Q: The target is a helix-turn-helix transcriptional regulator from Novosphingobium: MSLIEWRRQSMESKLIRATPALSPREHDVLMLCAKGNTDDGIAEALHISHSTVRFHMRNACTKLDAVNRRHAIYRACSLGCLGPEKH

The starting nanobody, numbered sequentially along its chain, is: QVQLAETGGGLVQPGGARTLSCAASESIIRTNDLGWYRQAPGKPRELVAEILKNGETFYGDSLKGRFTISRDNAANTVNLQMNNLAPEDTALYYCNARRTRRGIFIDYWGQGTQVTVSS

Structure prediction before any mutation:
């Protein structure tokens, strides 16, 4: 195995990277949460289970390097990946 | 070229306290969200604390209120006060400054400072 692979881990002081795209469901769950809906309200609005809401929220947090949903909402807004719905 | 410089690491006894400091330019301190991350051997890097440009703070769940992040605009530092340290807090601690643009993370990372909590 090459030295290049184990050196792949960046030691650079500056790193620019694209954020992972939110899936449509992750976007919708996060947006409804930002509007103040509870997990039950989100589940009802999207016609999915409560556990599915939490699954999408956890994935969104992971993609946004966030520790909780409030942190994820802030970061999504800052990145411009949480926008108004297409209606 | 070094943009962020961590200090304050070292050996600490369990139950002890330590303050880490990260020096950066005024521009970096003023225009970025600032954070501390840590990485223990064999584990992924995890967010410890972040302080946003607006002063709002976020903490990783495992910290149980023992850690406090602060920004010192006069000294151009971001600091992490760590209290009641335990062996599981042993890690390489990294300073981070983050800015975002159109779906892009722009991160500055320090080289890290080792904190070792001996049993």
């Amino acid at each position: 195995m090459s030295l290049i692979e184990w050196r792949r881990q960046s030691m650079e002081s500056k790193l620019i990277r694209a954020t992972p795209a939110l899936s449509p469901r992750e976007h919708d769950v996060l947006m409804l949460c930002a509007k103040g809906n509870t997990d039950d309200g989100i589940a009802e609005a999207l016609h999915i289970s409560h556990s599915t809401v939490r699954f999408h929220m956890r994935n969104a947090c992971t993609k946004l390097d966030a520790v909780n949903r409030r942190h994820a909402i802030y970061r999504a807004c800052s990145l411009g990946c949480l926008g108004p719905e297409k209606h | 070229q070094v943009q962020l410089a961590e200090t304050g690491g070292g050996l600490v006894q369990p139950g002890g306290a330590r303050t880490l400091s990260c020096a950066a330019s005024e521009s970096i301190i003023r225009t970025n969200d600032l954070g501390w991350y840590r990485q223990a051997p064999g584990k992924p890097r995890e967010l410890v604390a972040e302080i946003l440009k607006n002063g709002e703070t976020f903490y990783g769940d495992s910290l149980k209120g023992r850690f406090t992040i602060s920004r010192d605009n006069a000294a151009n530092t971001v600091n992490l006060q760590m209290n009641n340290l335990a062996p599981e807090d042993t890690a390489l601690y990294y300073c981070n400054a983050r800015r975002t643009r159109r779906g892009i993370f722009i991160d500055y990372w320090g080289q890290g400072t080792q904190v070792t909590v001996s049993s």

A: Every structure and effect here is computed rather than measured, with each outcome resting on a model's assessment of the interface.

Q: What does Glu50→Ile/Thr100→Arg/Phe105→Tyr do to the nanobody?

A: It is predicted to weaken binding greatly, leaving no reliable pose. In the starting design, CDR2's Glu50 hydrogen-bonds to target His71 and forms a salt bridge with target Arg75, neither of which isoleucine can do. In CDR3, Thr100 rests on target Ser78 and Leu79, while Phe105 nestles among target Arg17, Thr19, Leu64, Arg75 and Leu79. Larger side chains may crowd those sites, but no single replacement can be blamed.

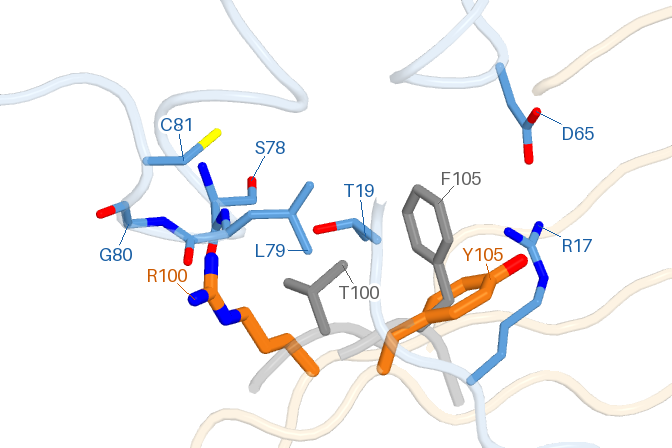
Phe105→Tyr and Thr100→Arg overlaid on the earlier pose near target Arg17, Thr19, Ser78 and Leu79, with old side chains gray, new ones orange and target residues blue. In every panel, a dashed line is a polar contact in that particular model; some don't hold up in repeat predictions, and the text doesn't count them.

Q: What about Gly103→Asp, in CDR3?

A: The calculation strongly disfavors it. Gly103's backbone hydrogen-bonds to target Thr19 and Leu79, and with aspartate the model cannot place the binder confidently. A charged side chain may fit poorly at such close quarters.

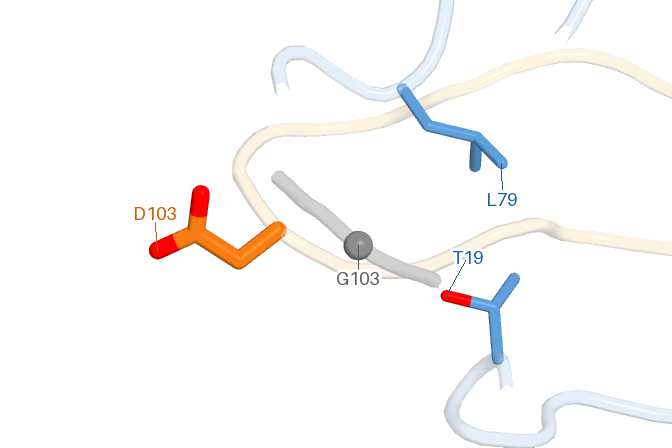
Gly103→Asp overlaid on the earlier pose, beside target Thr19 and Leu79.

Q: And Arg102→Lys/Gly103→Asp?

A: This candidate is far less likely to bind, by the model, and again has no dependable pose. Arg102 only grazes target Leu79, and swapping it does not offset the aspartate.

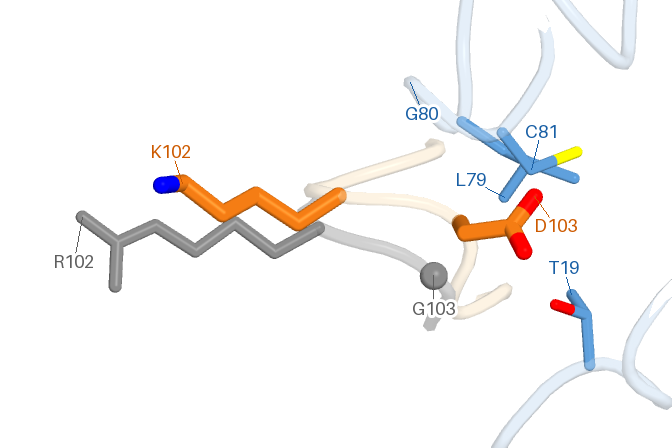
Arg102→Lys/Gly103→Asp overlaid on the earlier pose, near target Thr19 and Leu79.

Q: How does Arg98→Lys/Ile104→Glu fare, also in CDR3?

A: It is predicted to strengthen binding and becomes the working design. Lys98 keeps arginine's salt bridge to target Asp65, still sits near the like charges of target Arg17 and Arg75, and now packs against Arg75. Binder Glu50 also gains packing on target His71. Glu104, like isoleucine, only skims target residues 16–19 and Leu79. A slimmer cation and an added acid may suit this arginine-rich surface, though their contributions are not separated.

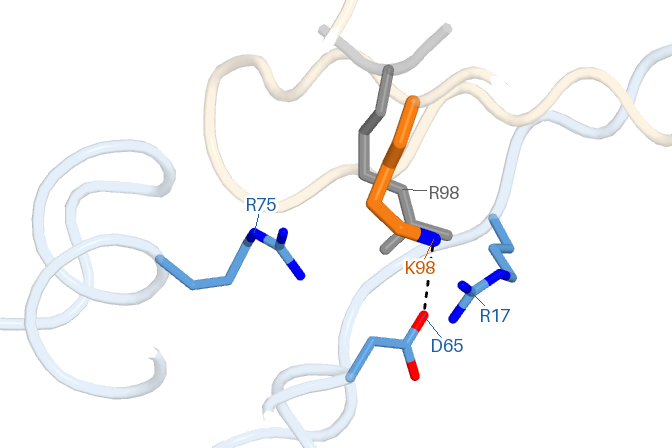
Arg98→Lys among target Arg17, Asp65 and Arg75.

Q: What comes of Leu52→Val/Arg101→Ser/Arg102→Lys?

A: The calculation favors it, and the working design takes all three. CDR2's Val52 packs on target Tyr74 as leucine does, while Ser101 and Lys102 make no lasting contact. Binder Asp33, in CDR1, gains a salt bridge to target Arg75. Less bulk or less positive charge might help, but the credit belongs to the group.

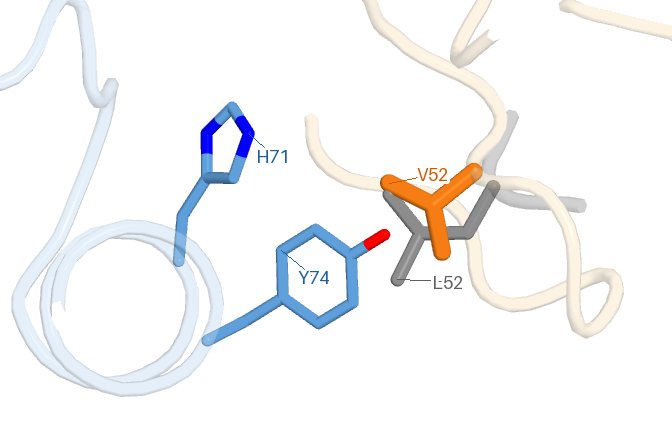
Leu52→Val beside target His71 and Tyr74.

Q: What happens with Val52→Leu/Lys98→Arg?

A: Restoring these original residues is predicted to be very harmful. Both keep their own target partners, but binder Asp33 loses its bridge to target Arg75, and binder Glu50 its packing on target His71. The smaller side chain probably matters at one or both positions, perhaps by letting neighbors settle closer.

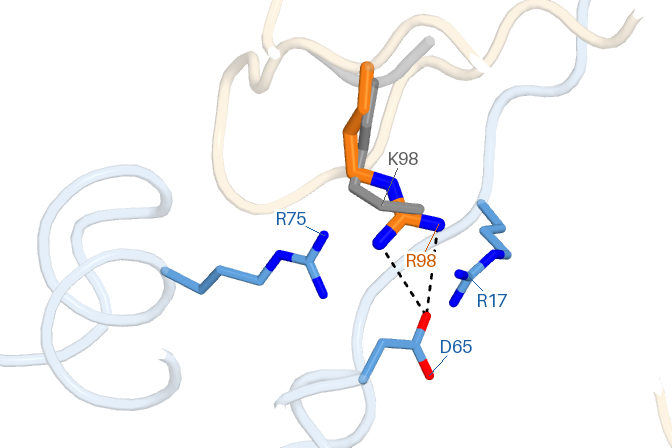
Lys98→Arg among target Arg17, Asp65 and Arg75.

Q: And Phe58→Lys/Lys102→Trp, spanning CDR2 and CDR3?

A: By the model, binding becomes much less likely, and no convincing pose emerges. Phe58 lies against target Arg70 and His71, where lysine would trade a flat ring for a positive charge beside an arginine. Lys102 has no steady contact to lose, though tryptophan's bulk could also contribute.

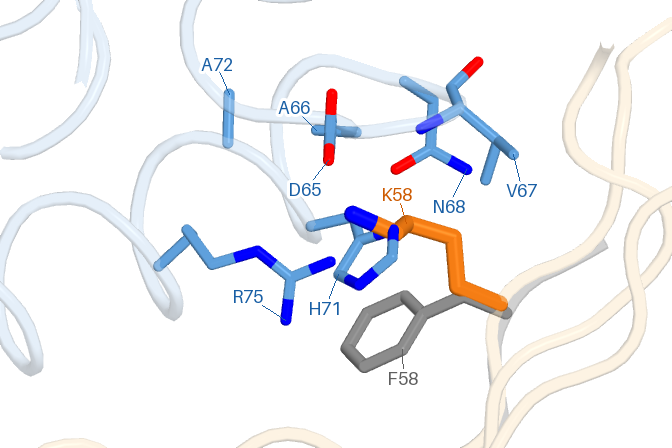
Phe58→Lys overlaid on the earlier pose, near target Val67, Asn68 and His71.

Q: What does Phe58→Asp do alone?

A: It is predicted to weaken binding sharply, leaving the pose uncertain. An acid might seem a good partner for target Arg70, but it apparently cannot replace the ring's broad packing against that residue and target His71.

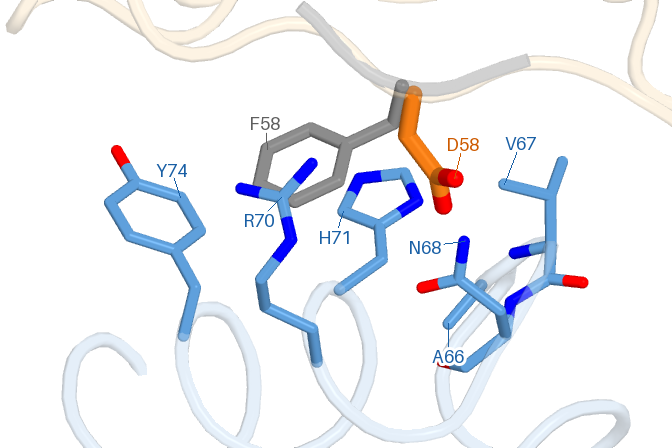
Phe58→Asp overlaid on the earlier pose, near target Arg70, His71 and Tyr74.

Q: What about its neighbor, with Tyr59→Trp?

A: The calculation disfavors it. Tyrosine only brushes target Val67 and Asn68, and tryptophan brushes Val67. Such faint contacts do not explain the decline.

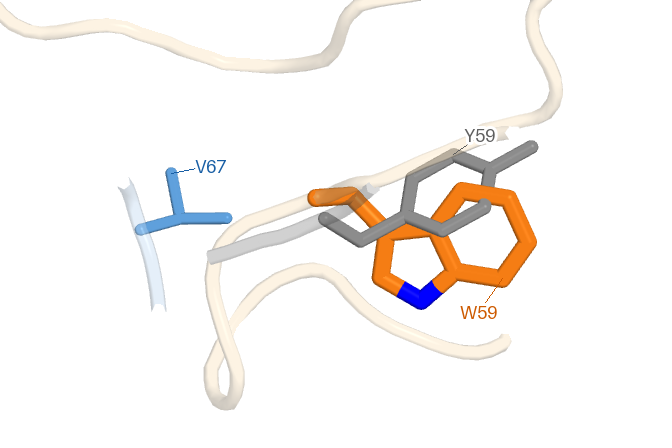
Tyr59→Trp near target Val67.

Q: How does Glu50→Tyr/Val52→Tyr/Lys98→Glu turn out?

A: It is predicted to be highly harmful, with no trustworthy pose. Tyr50 cannot keep the salt bridge to target Arg75, Tyr52 adds bulk by target Tyr74, and Glu98 would face target Asp65 with a like charge. Any of these could be responsible.

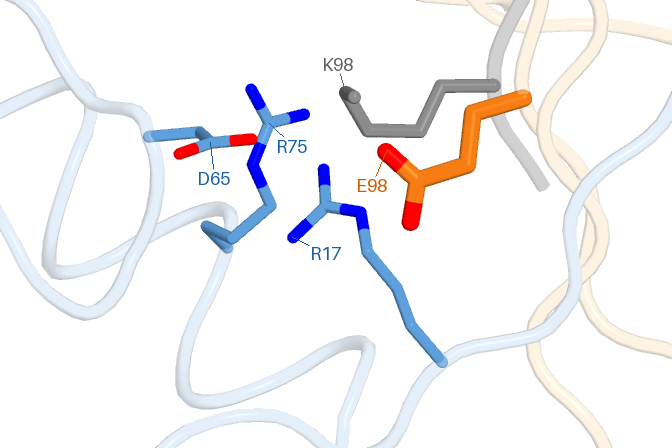
Lys98→Glu overlaid on the earlier pose, among target Arg17, Asp65 and Arg75.

Q: And Lys53→Arg/Phe58→Gly/Glu104→Arg?

A: This candidate is much less likely to bind, by the model, which finds no settled placement. Lys53 scarcely reaches target Tyr74, so the likelier causes are losing the ring at 58 and reversing the charge of Glu104, which in the working design rests on target Ile16 and Arg17.

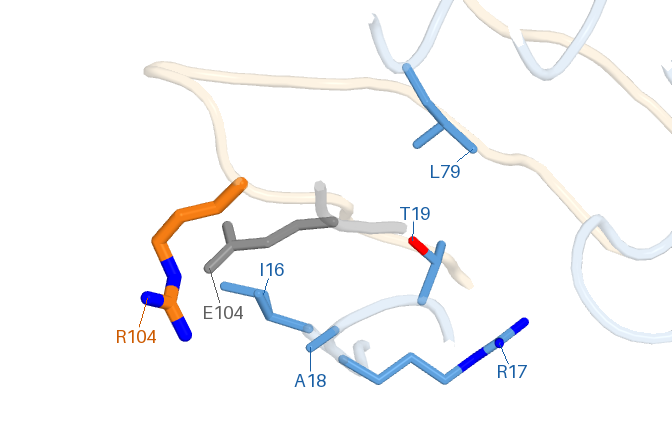
Glu104→Arg overlaid on the earlier pose, near target Ile16, Arg17 and Thr19.

Q: What is the effect of Thr57→Asp/Phe58→Tyr, in CDR2?

A: The calculation heavily disfavors it. Tyr58 still packs on target Arg70 and His71, but the pose shifts, position 57 loses its backbone hydrogen bond to Arg70, and binder Asp33 loses its bridge to target Arg75. Keeping a ring is not enough here, although either replacement could cause the shift.

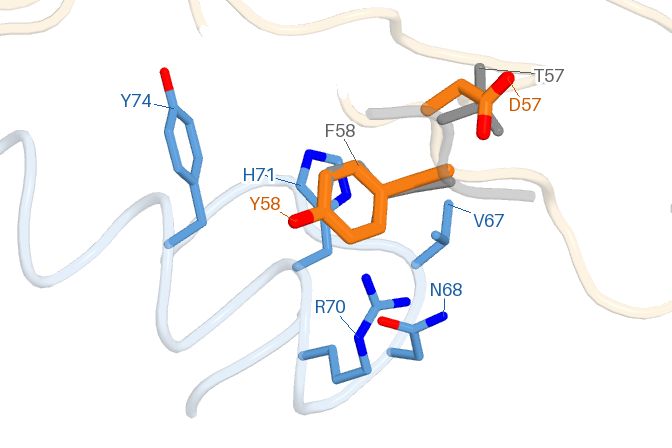
Thr57→Asp/Phe58→Tyr near target Arg70, His71 and Tyr74.

Q: What about Lys98→Ala/Thr100→Asn/Gly103→Arg?

A: It is predicted to weaken binding severely, and the pose becomes unreliable. Alanine cannot bridge to target Asp65, asparagine alters the residue resting on target Ser78 and Leu79, and arginine adds a long side chain where the backbone meets target Thr19. Their effects cannot be disentangled.

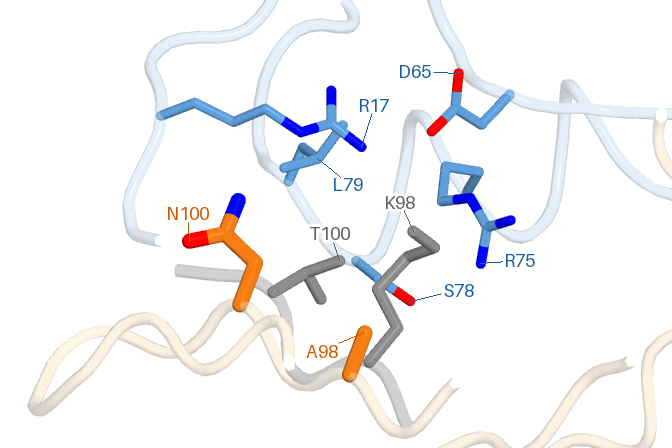
Lys98→Ala and Thr100→Asn overlaid on the earlier pose, near target Asp65, Arg75, Ser78 and Leu79.

Q: And Gly103→Ser alone?

A: It is predicted to be helpful and joins the working design. Position 103 gives up its hydrogen bonds to target Thr19 and makes no steady contact. Binder Phe105 trades packing on target Thr19 and Leu64 for Pro20, and binder Asp33's bridge to target Arg75 goes. These contacts do not readily explain the gain; a small, neutral side chain may favor a loop shape that aspartate does not.

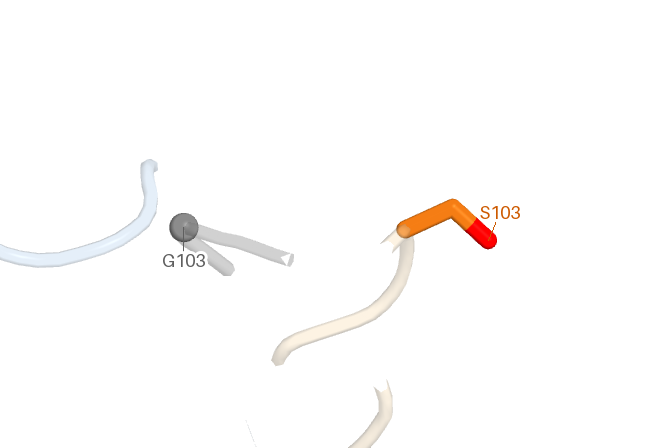
Gly103→Ser with the old binder overlaid on the new pose, and no target residue close enough to be drawn.

Q: What does Tyr59→Leu do?

A: The model makes it far less likely to bind. Leucine, like tyrosine, hardly touches target Val67. The larger changes lie in CDR3, where some contacts form but Phe105 leaves target Pro20 and Ile106 leaves target Lys14. Since tryptophan also does worse, tyrosine may support the nanobody's own structure.

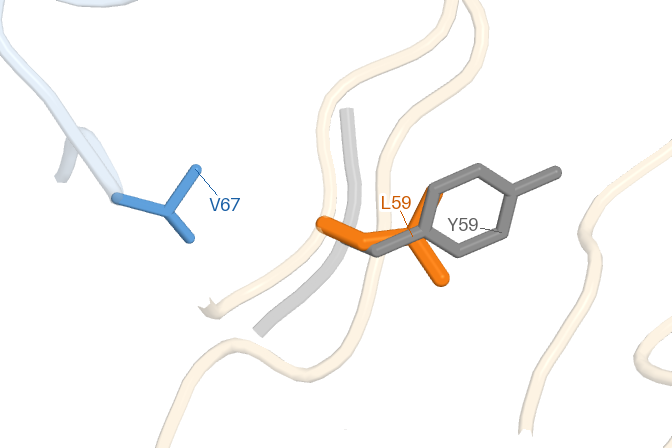
Tyr59→Leu near target Val67.

Q: How about Glu56→Pro, in CDR2?

A: It is predicted to weaken binding substantially. Glu56's salt bridge to target Arg70 disappears. Pro56 and binder Phe58 now pack on target Tyr74, while binder Asp33 loses both its hydrogen bond and its packing there. The lost charge and proline's backbone constraint may both matter.

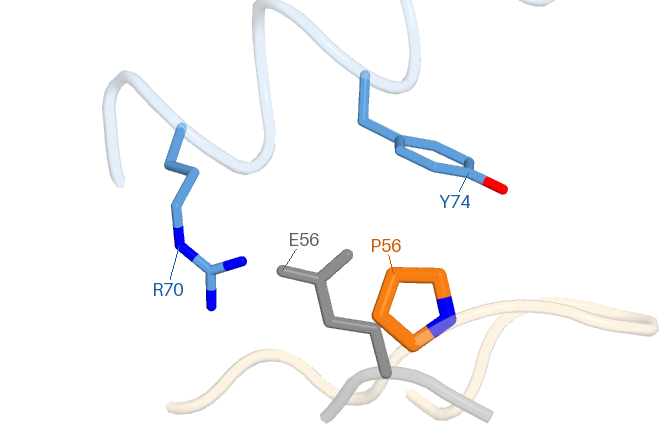
Glu56→Pro beside target Arg70 and Tyr74.

Q: And Phe58→Val/Tyr108→Trp?

A: The calculation strongly disfavors the pair and yields no secure pose. Valine is hydrophobic but probably too short to cover target Arg70 and His71. CDR3's Tyr108 packs on target Lys14, so enlarging it may also contribute.

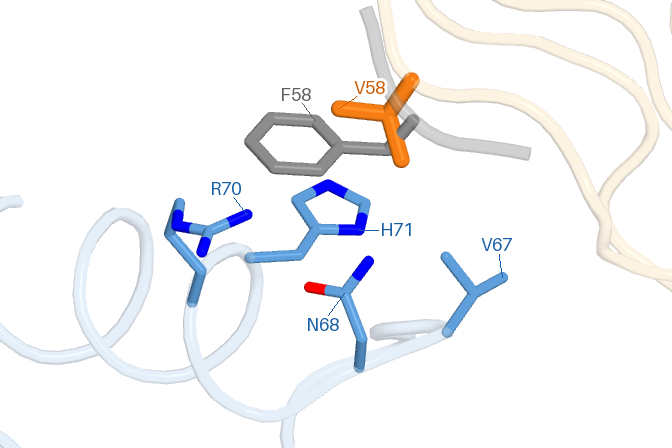
Phe58→Val near target Val67, Arg70 and His71.

Q: What follows from Glu104→Leu?

A: It is predicted to be harmful. Glu104 now only grazes target Leu79, whereas leucine packs on target Ile16 and Ala18. However, binder Phe105 loses target Pro20 and binder Ile106 loses target Lys14. Extra packing need not help, and the acid may better suit the target's positive surface.

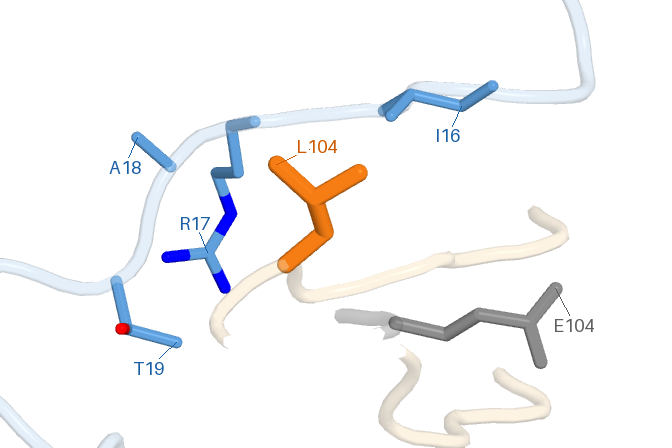
Glu104→Leu near target Ile16, Arg17, Ala18 and Thr19.

Q: And Ser101→Leu?

A: Binding is less likely, by the model. Serine lightly touches target Ser78 and Leu79, while leucine finds no steady partner. Binder Asp33 regains its bridge to target Arg75, yet binder Phe105 again loses target Pro20, suggesting that CDR3's seating matters more than that bridge.

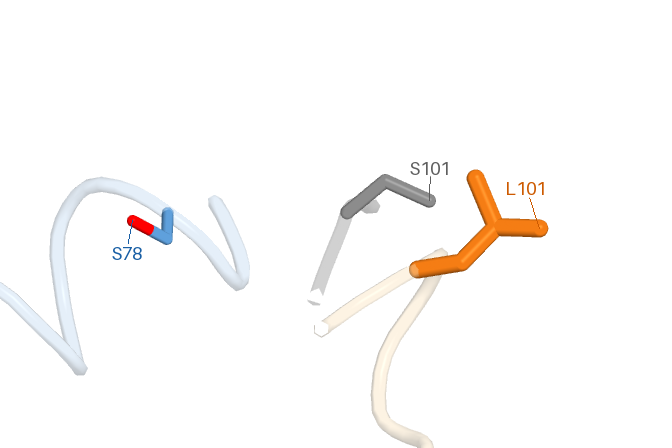
Ser101→Leu near target Ser78.

Q: Which design comes out best overall?

A: The one carrying Leu52→Val/Arg98→Lys/Arg101→Ser/Arg102→Lys/Gly103→Ser/Ile104→Glu. It has a confidently modelled interface and is predicted to bind far better than the start: QVQLAETGGGLVQPGGARTLSCAASESIIRTNDLGWYRQAPGKPRELVAEIVKNGETFYGDSLKGRFTISRDNAANTVNLQMNNLAPEDTALYYCNAKRTSKSEFIDYWGQGTQVTVSS

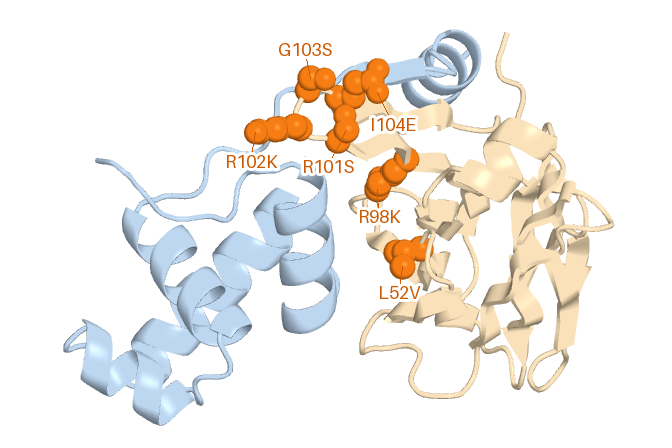
The whole final complex, with the target pale blue, the binder pale orange and side chains that differ from the start as orange spheres.

Q: What does this target want from a binder?

A: Against the target helix bearing Arg70, His71, Tyr74 and Arg75, the predictions favor binder acids at 33, 50 and 56, phenylalanine at 58 and a compact valine at 52, with tyrosine kept at 59. Binder Lys98 supplies a partner for target Asp65, and Thr100 rests on target Leu79.

The rest of the interface runs along target residues 13–17. Binder Phe105, Asp107 and Trp109 pair with target Arg17, Leu15 and Ser13 through backbone hydrogen bonds. Phe105 also packs among target Arg17, Pro20, Arg75 and Leu79, Asp107 bridges to Arg17, and binder Ile106 and Tyr108 cover target Lys14. In the preceding loop, the predictions favor small, polar serines at 101 and 103 and glutamate at 104. The preferences at 52 and 98 come only from combined replacements, and several other contacts are never tested alone.

The calculations argue against giving up Phe58, putting proline at 56 or aspartate at 103, restoring Leu52 and Arg98 together, and adding leucine at 101 or 104.